# Editing a minibinder against YnaB

A phenylalanine in a loop of YnaB, an uncharacterized protein from Bacillus subtilis, offers its aromatic ring to a binder in otherwise rather acidic surroundings. Here a 94-residue minibinder lays two helices across that ring.

Target sequence: MEDATFHFKDPASPQEISDIEQKLGVTFPNDYKEFLLQHNGMEMFDGIEILSLEGIIEYNEVQDFPEGYVLIGYHFDGRYVIDTNKSKNGLGYMLYLDSIDDIEDAINLDSNFEIWFDMLVSLNGTKYWEVNPNLQEYYKLVSE

Starting binder: SPEEDREKIEYLIRSAEKVIEKMREGDKPRTKRQGEQLMRLLAYAAGKGIMPKAVKILGEALELIIESYESDEEKVKEIIKEVEELLEEVRKLL

Co-folded model of the target and the binder:
Amino acid sequence: MEDATFHFKDPASPQEISDIEQKLGVTFPNDYKEFLLQHNGMEMFDGIEILSLEGIIEYNEVQDFPEGYVLIGYHFDGRYVIDTNKSKNGLGYMLYLDSIDDIEDAINLDSNFEIWFDMLVSLNGTKYWEVNPNLQEYYKLVSE
Amino acid sequence: SPEEDREKIEYLIRSAEKVIEKMREGDKPRTKRQGEQLMRLLAYAAGKGIMPKAVKILGEALELIIESYESDEEKVKEIIKEVEELLEEVRKLL
């Protein structure tokens, strides 16, 4: 029996989000901001974390990413990154990166935050882009 | 579950082996960064009580990897050999 555990955190305020955007020099996608307004971070499925704004500041300092790339979460063996340079149109900005890979090796999930989150939750934390390429292709079709 | 715990430890072993490849290439900044990232994952496993003996040995291996940043080429070769032995010890616990 699979134990689907969720630990929701309190909402971020609009001001907290704006302060972090200013500090990082980025604009977060609207769907990701809507998530933060409901939950300032989340832990789920034993080893998956969506970072709080405080965690974003802390953990992005050590990533050595190009400008505009923001670590926003972890899978045990990987990292979830938003490419804010692409997020102006709301799609195609979610990246997955192995824990020790560099940004040029990132897998483009071809999705926004909302669709990525919904797919991950619906599949109980399964990295669908690694297990079944057809699910990733379906996801691209749904996200257009 | 015990199977998921073993998968996490196996991932750490395979990832450490990839970092050894960077150590052989002499890429010290990347070696240190990758070692520190793996230490974060190990700390998570330790906090969950996952396979304590394996976690302890992996900690020793990762500390050596991180230490190699300040080591000369000959010492790095010694560190690689020691880390490979430690990783083999971990595999025996799986």

The phenylalanine is target F76, and binder K8, L12, L41 and Y44 surround it. Binder K18, Q34 and L38 gather around target I100, while binder R30 and R33 form salt bridges with target D102.

All structures and effects come from comparing computed models of the interface, and none is measured. Each variant is built on, and judged against, the best design so far, called the incumbent.

## Variant 1: R40H, L41P, V90A

Problem: What follows from R40H and L41P in binder helix 2, with V90A in helix 4?

Solution: Predicted binding is greatly improved, and this variant becomes the incumbent. Binder R40 rested against target Y74; H40 keeps that contact, reaches Y59 and hydrogen-bonds to E49. A compact polar ring plausibly suits this aromatic, acidic patch. Binder P41 touches target F76 as leucine did, and position 90 has no steady target contact. No edit can take sole credit.

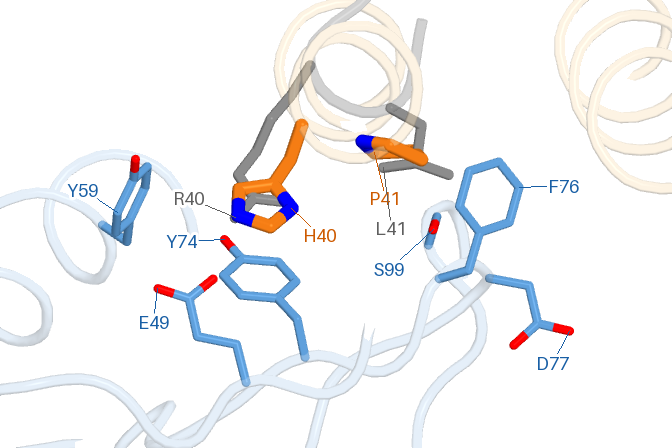
R40H and L41P near target E49, Y59, Y74 and F76, with old side chains gray, new ones orange and target residues blue. These views use one predicted model apiece and draw its polar contacts as dashes; the text follows the consensus of the predictions, so the two can differ.

## Variant 2: K8L, K18V, H40Y

Problem: How does the binder fare with K8L, K18V and H40Y?

Solution: It underperforms badly in silico. The edits remove binder K8's salt bridge to target D46, shorten the side chain beside target I100 and enlarge the ring facing target E49. The new pose is too uncertain to show which matters.

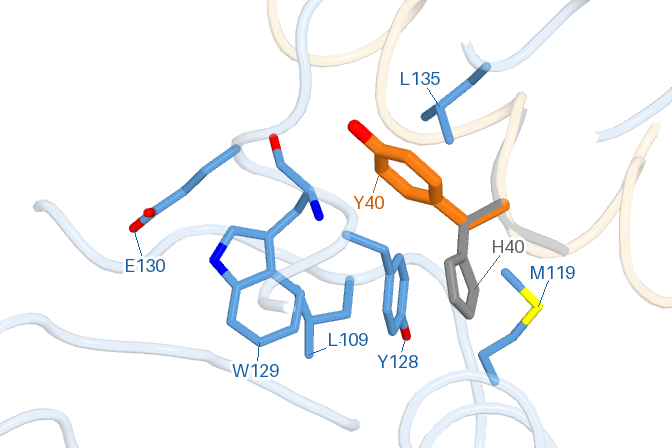
H40Y, with the incumbent overlaid on the variant's pose, near target Y128, W129 and E130.

## Variant 3: R33K, P41V

Problem: What do R33K and P41V do in helix 2?

Solution: The pair is predicted to be very damaging. Binder K33 keeps arginine's salt bridge to target D102 but loses D64. Binder V41 still meets target F76, yet nearby binder Y44 loses its hydrogen bond to target D46. Proline may shape the helix to fit here, though the edits are not separated.

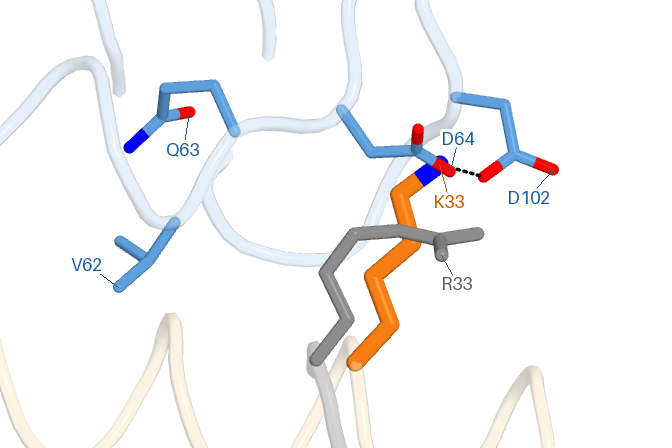
R33K beside target V62, Q63, D64 and D102.

## Variant 4: K8L, L38W, H40M

Problem: What is the effect of the hydrophobic edits K8L, L38W and H40M?

Solution: Predicted binding is sharply reduced, and no reliable pose emerges. Leucine and methionine cannot reproduce the polar links from binder K8 and H40 to target D46 and E49. Tryptophan may also crowd target I100, where binder L38 sat.

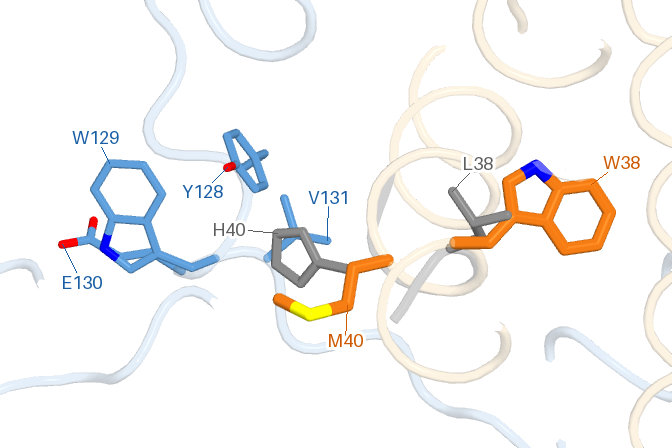
H40M and L38W, with the incumbent overlaid on the variant's pose, near target Y128, W129, E130 and V131.

## Variant 5: H40F, I65V

Problem: What happens with H40F at the interface and I65V in helix 3?

Solution: The variant probably underperforms in silico, so the incumbent stays. Binder F40 touches target Y59 but gives up histidine's contacts with E49 and Y74. Binder position 65 makes no lasting target contact, which leaves the ring swap as the likelier cause.

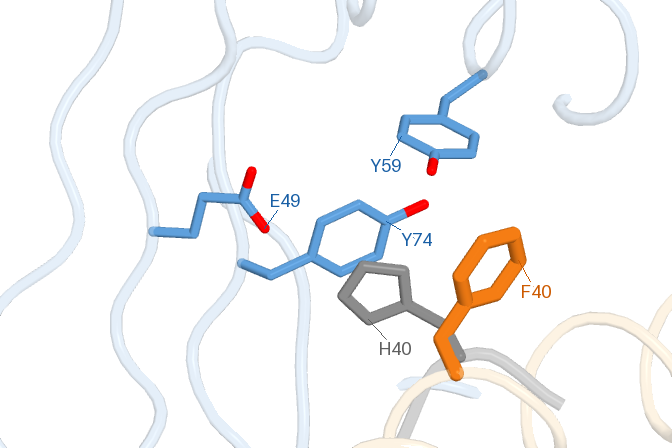
H40F among target E49, Y59 and Y74.

## Variant 6: Q34M

Problem: How does Q34M, an exchange of amide for thioether, play out?

Solution: Predicted binding is essentially unchanged, and the edit is not kept. Binder M34 still lies against target I100 but lacks glutamine's hydrogen bond to its backbone. Binder R30 picks up a bond to that backbone, perhaps compensating.

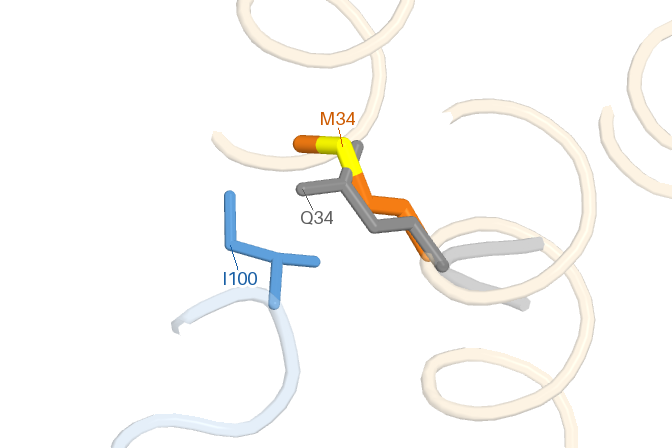
Q34M next to target I100.

## Variant 7: K18W, R33I, H40M

Problem: Where do K18W, R33I and H40M leave the design?

Solution: It is predicted to bind far more weakly and cannot be placed with confidence. Binder K18 lay against target I100, binder R33 paired with target D64 and D102, and binder H40 bonded to target E49. Removing positive and polar groups plausibly suits this acidic surface poorly.

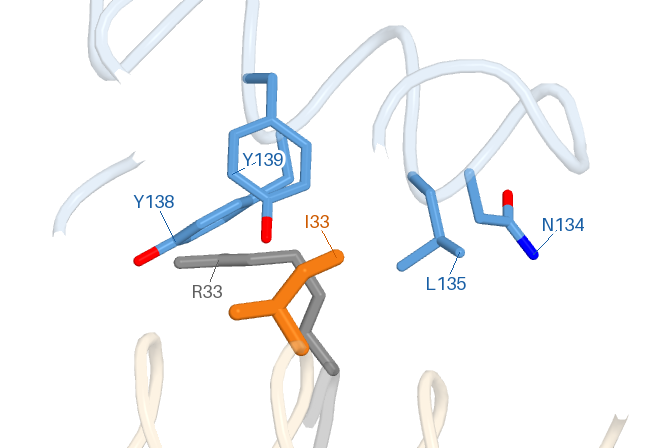
R33I, with the incumbent overlaid on the variant's pose, near target N134, L135, Y138 and Y139.

## Variant 8: Q37N, I79L

Problem: What comes of the conservative edits Q37N and I79L?

Solution: The variant slightly outperforms the incumbent in silico and replaces it. Binder Q37 leaned on target R79, whereas the shorter N37 hydrogen-bonds to target Q63. Binder L79, in helix 4, has no steady partner on the target, so a better-placed amide is the likelier explanation.

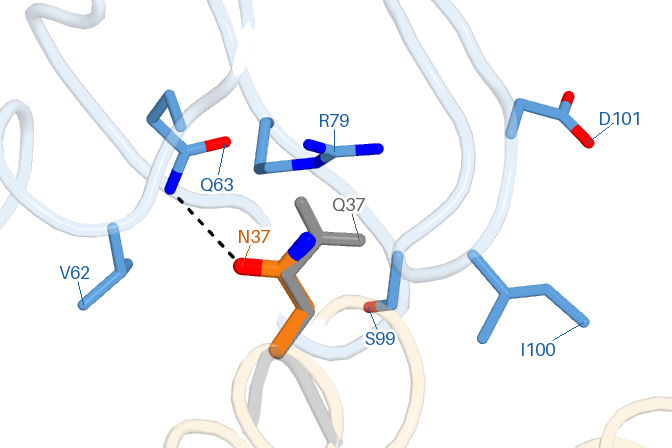
Q37N near target Q63, R79 and S99.

## Variant 9: Y11H, Y44E

Problem: How does the design respond when Y11H and Y44E replace interface tyrosines?

Solution: Predicted binding is reduced. Binder Y44 covered target G47 and F76 and hydrogen-bonded to D46 and the G47 backbone. Binder E44 only grazes this patch and brings negative charge toward an acidic loop. Binder H11 bonds to target D77 but drops tyrosine's contacts with F76, D98 and S99. Either edit could contribute.

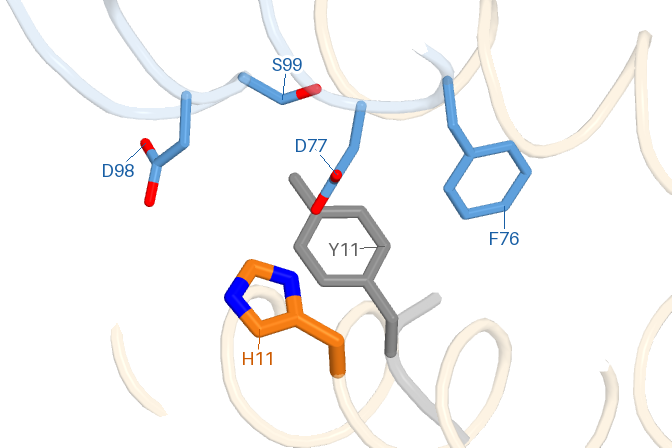
Y11H beside target F76, D77, D98 and S99.

## Variant 10: Y11H

Problem: What does Y11H do alone?

Solution: It is predicted to be tolerated, with no gain to carry forward. Binder H11 again holds only target D77, while binder L12 reaches that aspartate too and binder S15 bonds to target S99. This points to Y44E as the harmful edit in variant 9.

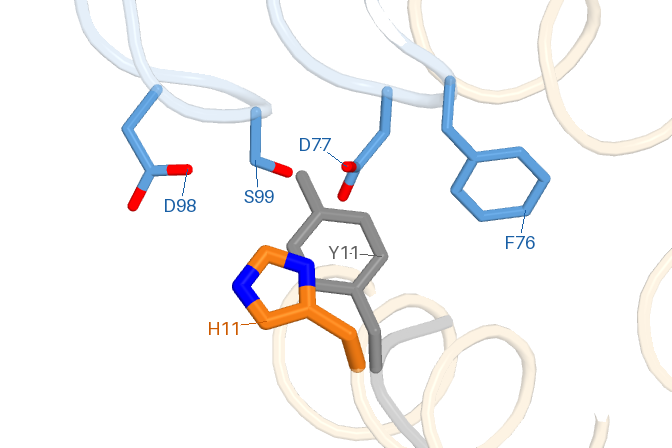
Y11H with target F76, D77, D98 and S99.

## Variant 11: E4N, P41F

Problem: What results from E4N in helix 1 and P41F in helix 2?

Solution: Together they are predicted to be severely damaging, leaving no trustworthy pose. E4N removes a negative charge near target E2 and D46, which should ease repulsion. Suspicion therefore falls on P41F, whose bulky ring may not fit where proline met target F76.

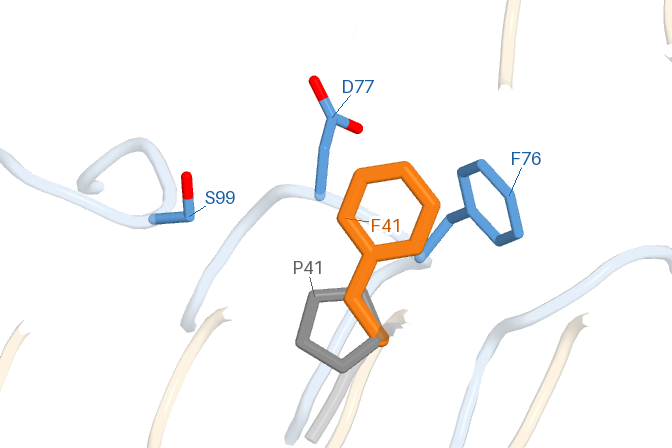
P41F near target F76, D77 and S99.

## Variant 12: K8R, R33K

Problem: How do the charge-preserving edits K8R and R33K compare with the incumbent?

Solution: Predicted binding is about unchanged, and neither is adopted. Binder R8 retains target F76 and the D46 salt bridge, adding a bond to the D46 backbone. Binder K33 pairs only with target D102, and binder H40 loses its bond to target E49. Unless R8 compensates, the bridge to target D64 is dispensable, which implicates P41V in variant 3.

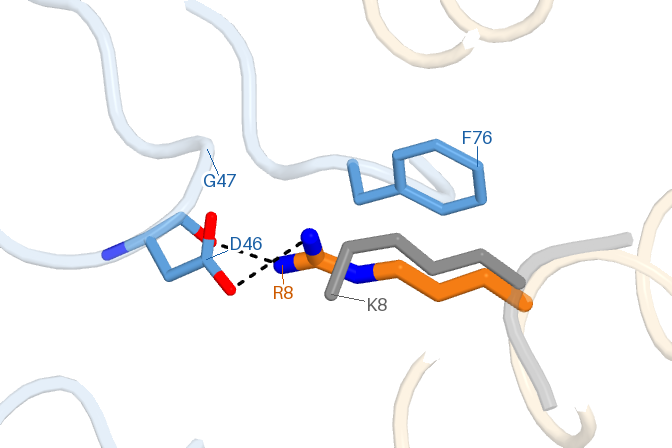
K8R beside target D46, G47 and F76.

## Variant 13: K8L, Q34F, N37I

Problem: What happens when K8L, Q34F and N37I make polar positions nonpolar?

Solution: The variant is predicted to bind much more weakly. Binder L8 keeps target F76 without the D46 salt bridge. Binder F34 and I37 still touch target I100 and Q63, respectively, but no longer hydrogen-bond to them. Binder Y11 and L12 also leave target F76. The added nonpolar surface apparently cannot repay these losses.

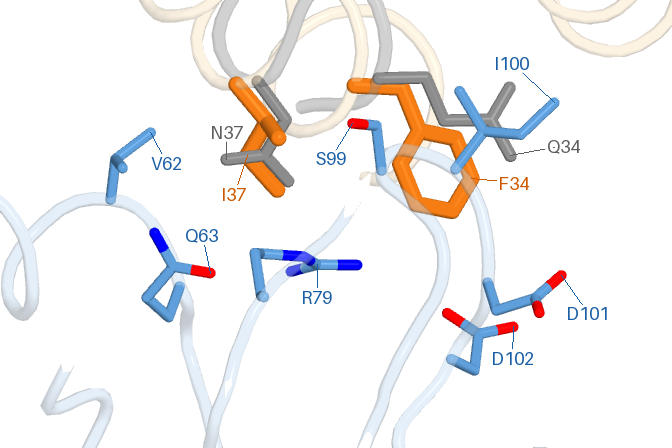
N37I and Q34F near target Q63, R79, S99, I100 and D101.

## Variant 14: E36L

Problem: What does E36L in helix 2 do?

Solution: It is predicted to be slightly advantageous and joins the incumbent. Binder E36 hardly reached target V62, whereas leucine settles against it. A hydrocarbon side chain is presumably a better neighbor for valine than a carboxylate, and here the edit is isolated.

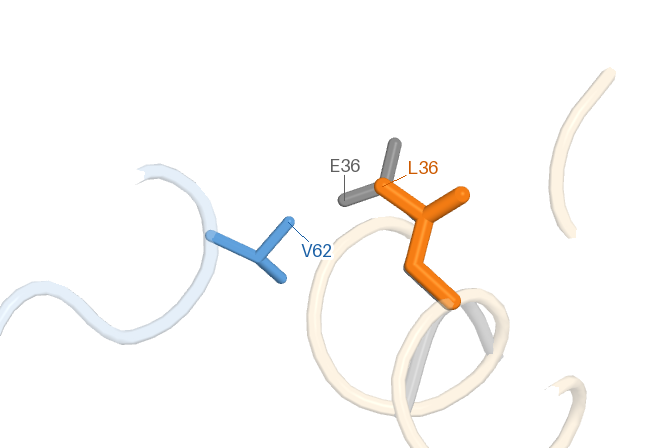
E36L next to target V62.

## Variant 15: K56E

Problem: How does the charge reversal K56E in helix 3 affect the design?

Solution: Predicted binding is effectively unchanged, so the incumbent stands. Neither lysine nor glutamate at this position stays in contact with the target.

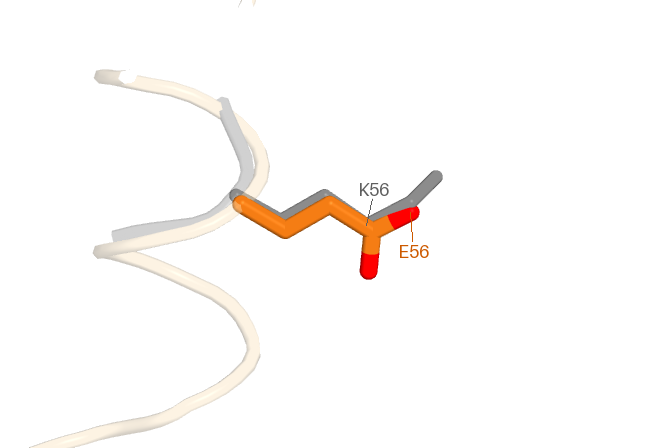
K56E, with no target residue close enough to draw.

## Variant 16: Y11N, R30K

Problem: What follows from Y11N together with R30K?

Solution: The pair is predicted to be tolerated, though it is not retained. Binder K30 preserves the salt bridge to target D102. Binder N11 merely brushes target D77, giving up tyrosine's broad network. A new bond from binder S15 to target S99 may help, but the contacts do not fully explain the tolerance.

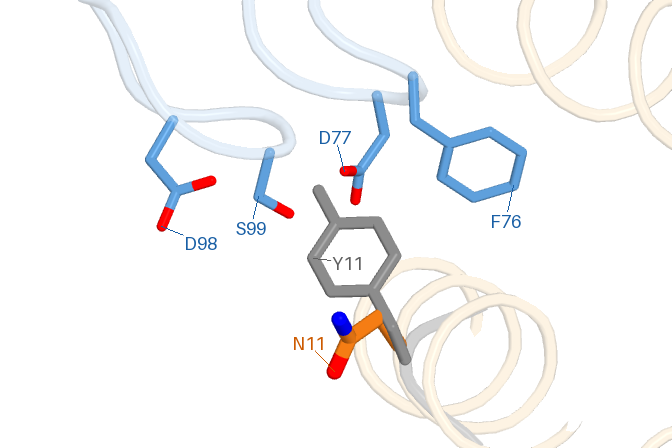
Y11N near target F76, D77, D98 and S99.

## Variant 17: N37Q, H40R, E84K

Problem: What if N37Q and H40R restore starting residues, alongside E84K in helix 4?

Solution: The variant underperforms in silico. Binder Q37 keeps target Q63 and R79, and binder position 84 has no steady contact. Binder R40 forms a salt bridge with target E49 and keeps Y74 but loses Y59, while binder L36 slips off target V62. Fit may matter more than charge at position 40.

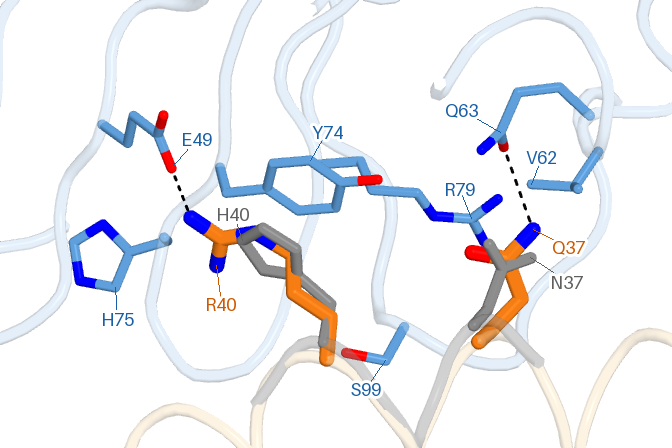
N37Q and H40R among target E49, V62, Q63, Y74 and R79.

## Variant 18: Y11L, S15L, Y44Q

Problem: How does the binder fare with Y11L, S15L and Y44Q?

Solution: Predicted binding is reduced. Binder L11 retains only target D77, and binder L15 gains target I100 as binder V19 loses it. Binder Q44 just skims target G47, E49 and F76. Since position 11 accepts other replacements, losing Y44 is the likeliest cause, even without an added negative charge.

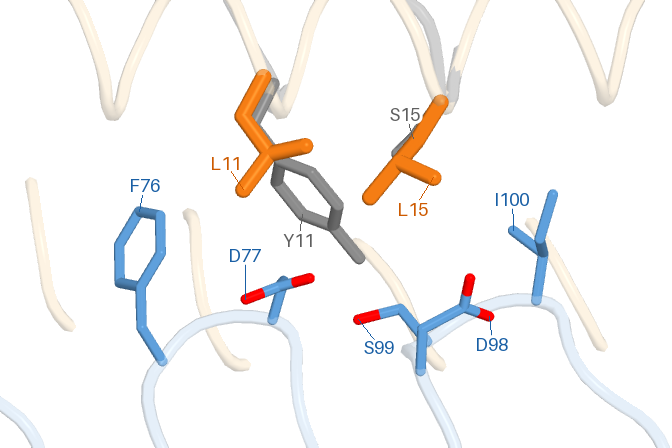
Y11L and S15L near target F76, D77, S99 and I100.

## The final design and what YnaB wants

The best design is variant 14, which carries E36L, Q37N, R40H, L41P, I79L and V90A. It is predicted to bind far more tightly than the start, with a confidently modelled interface.

Final binder: SPEEDREKIEYLIRSAEKVIEKMREGDKPRTKRQGLNLMHPLAYAAGKGIMPKAVKILGEALELIIESYESDEEKVKELIKEVEELLEEARKLL

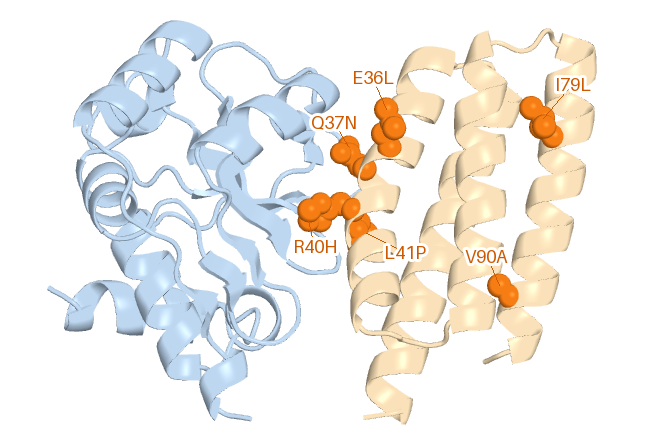
The final complex, with the target pale blue, the binder pale orange and side chains that differ from the start as orange spheres.

The predictions favor a close enclosure of target F76 by binder L12, P41 and Y44, with the tyrosine also bonding to target D46 and G47. Lysine or arginine at binder position 8 both covers the ring and pairs with target D46.

Along binder helix 2, they favor histidine at 40 against target E49, Y59 and Y74, with smaller gains from leucine at 36 against target V62 and, probably, asparagine at 37 beside target Q63. Binder K18, V19, Q34 and L38 surround target I100, and positive side chains at binder 30 and 33 meet target D102. Binder position 11 is more forgiving than its contacts suggest, and 34 accepts methionine.

The predictions argue against replacing binder Y44 or H40, putting a bulkier residue in place of P41, or trading several polar contacts for hydrophobic ones at once, although these warnings all rest on variants with combined edits.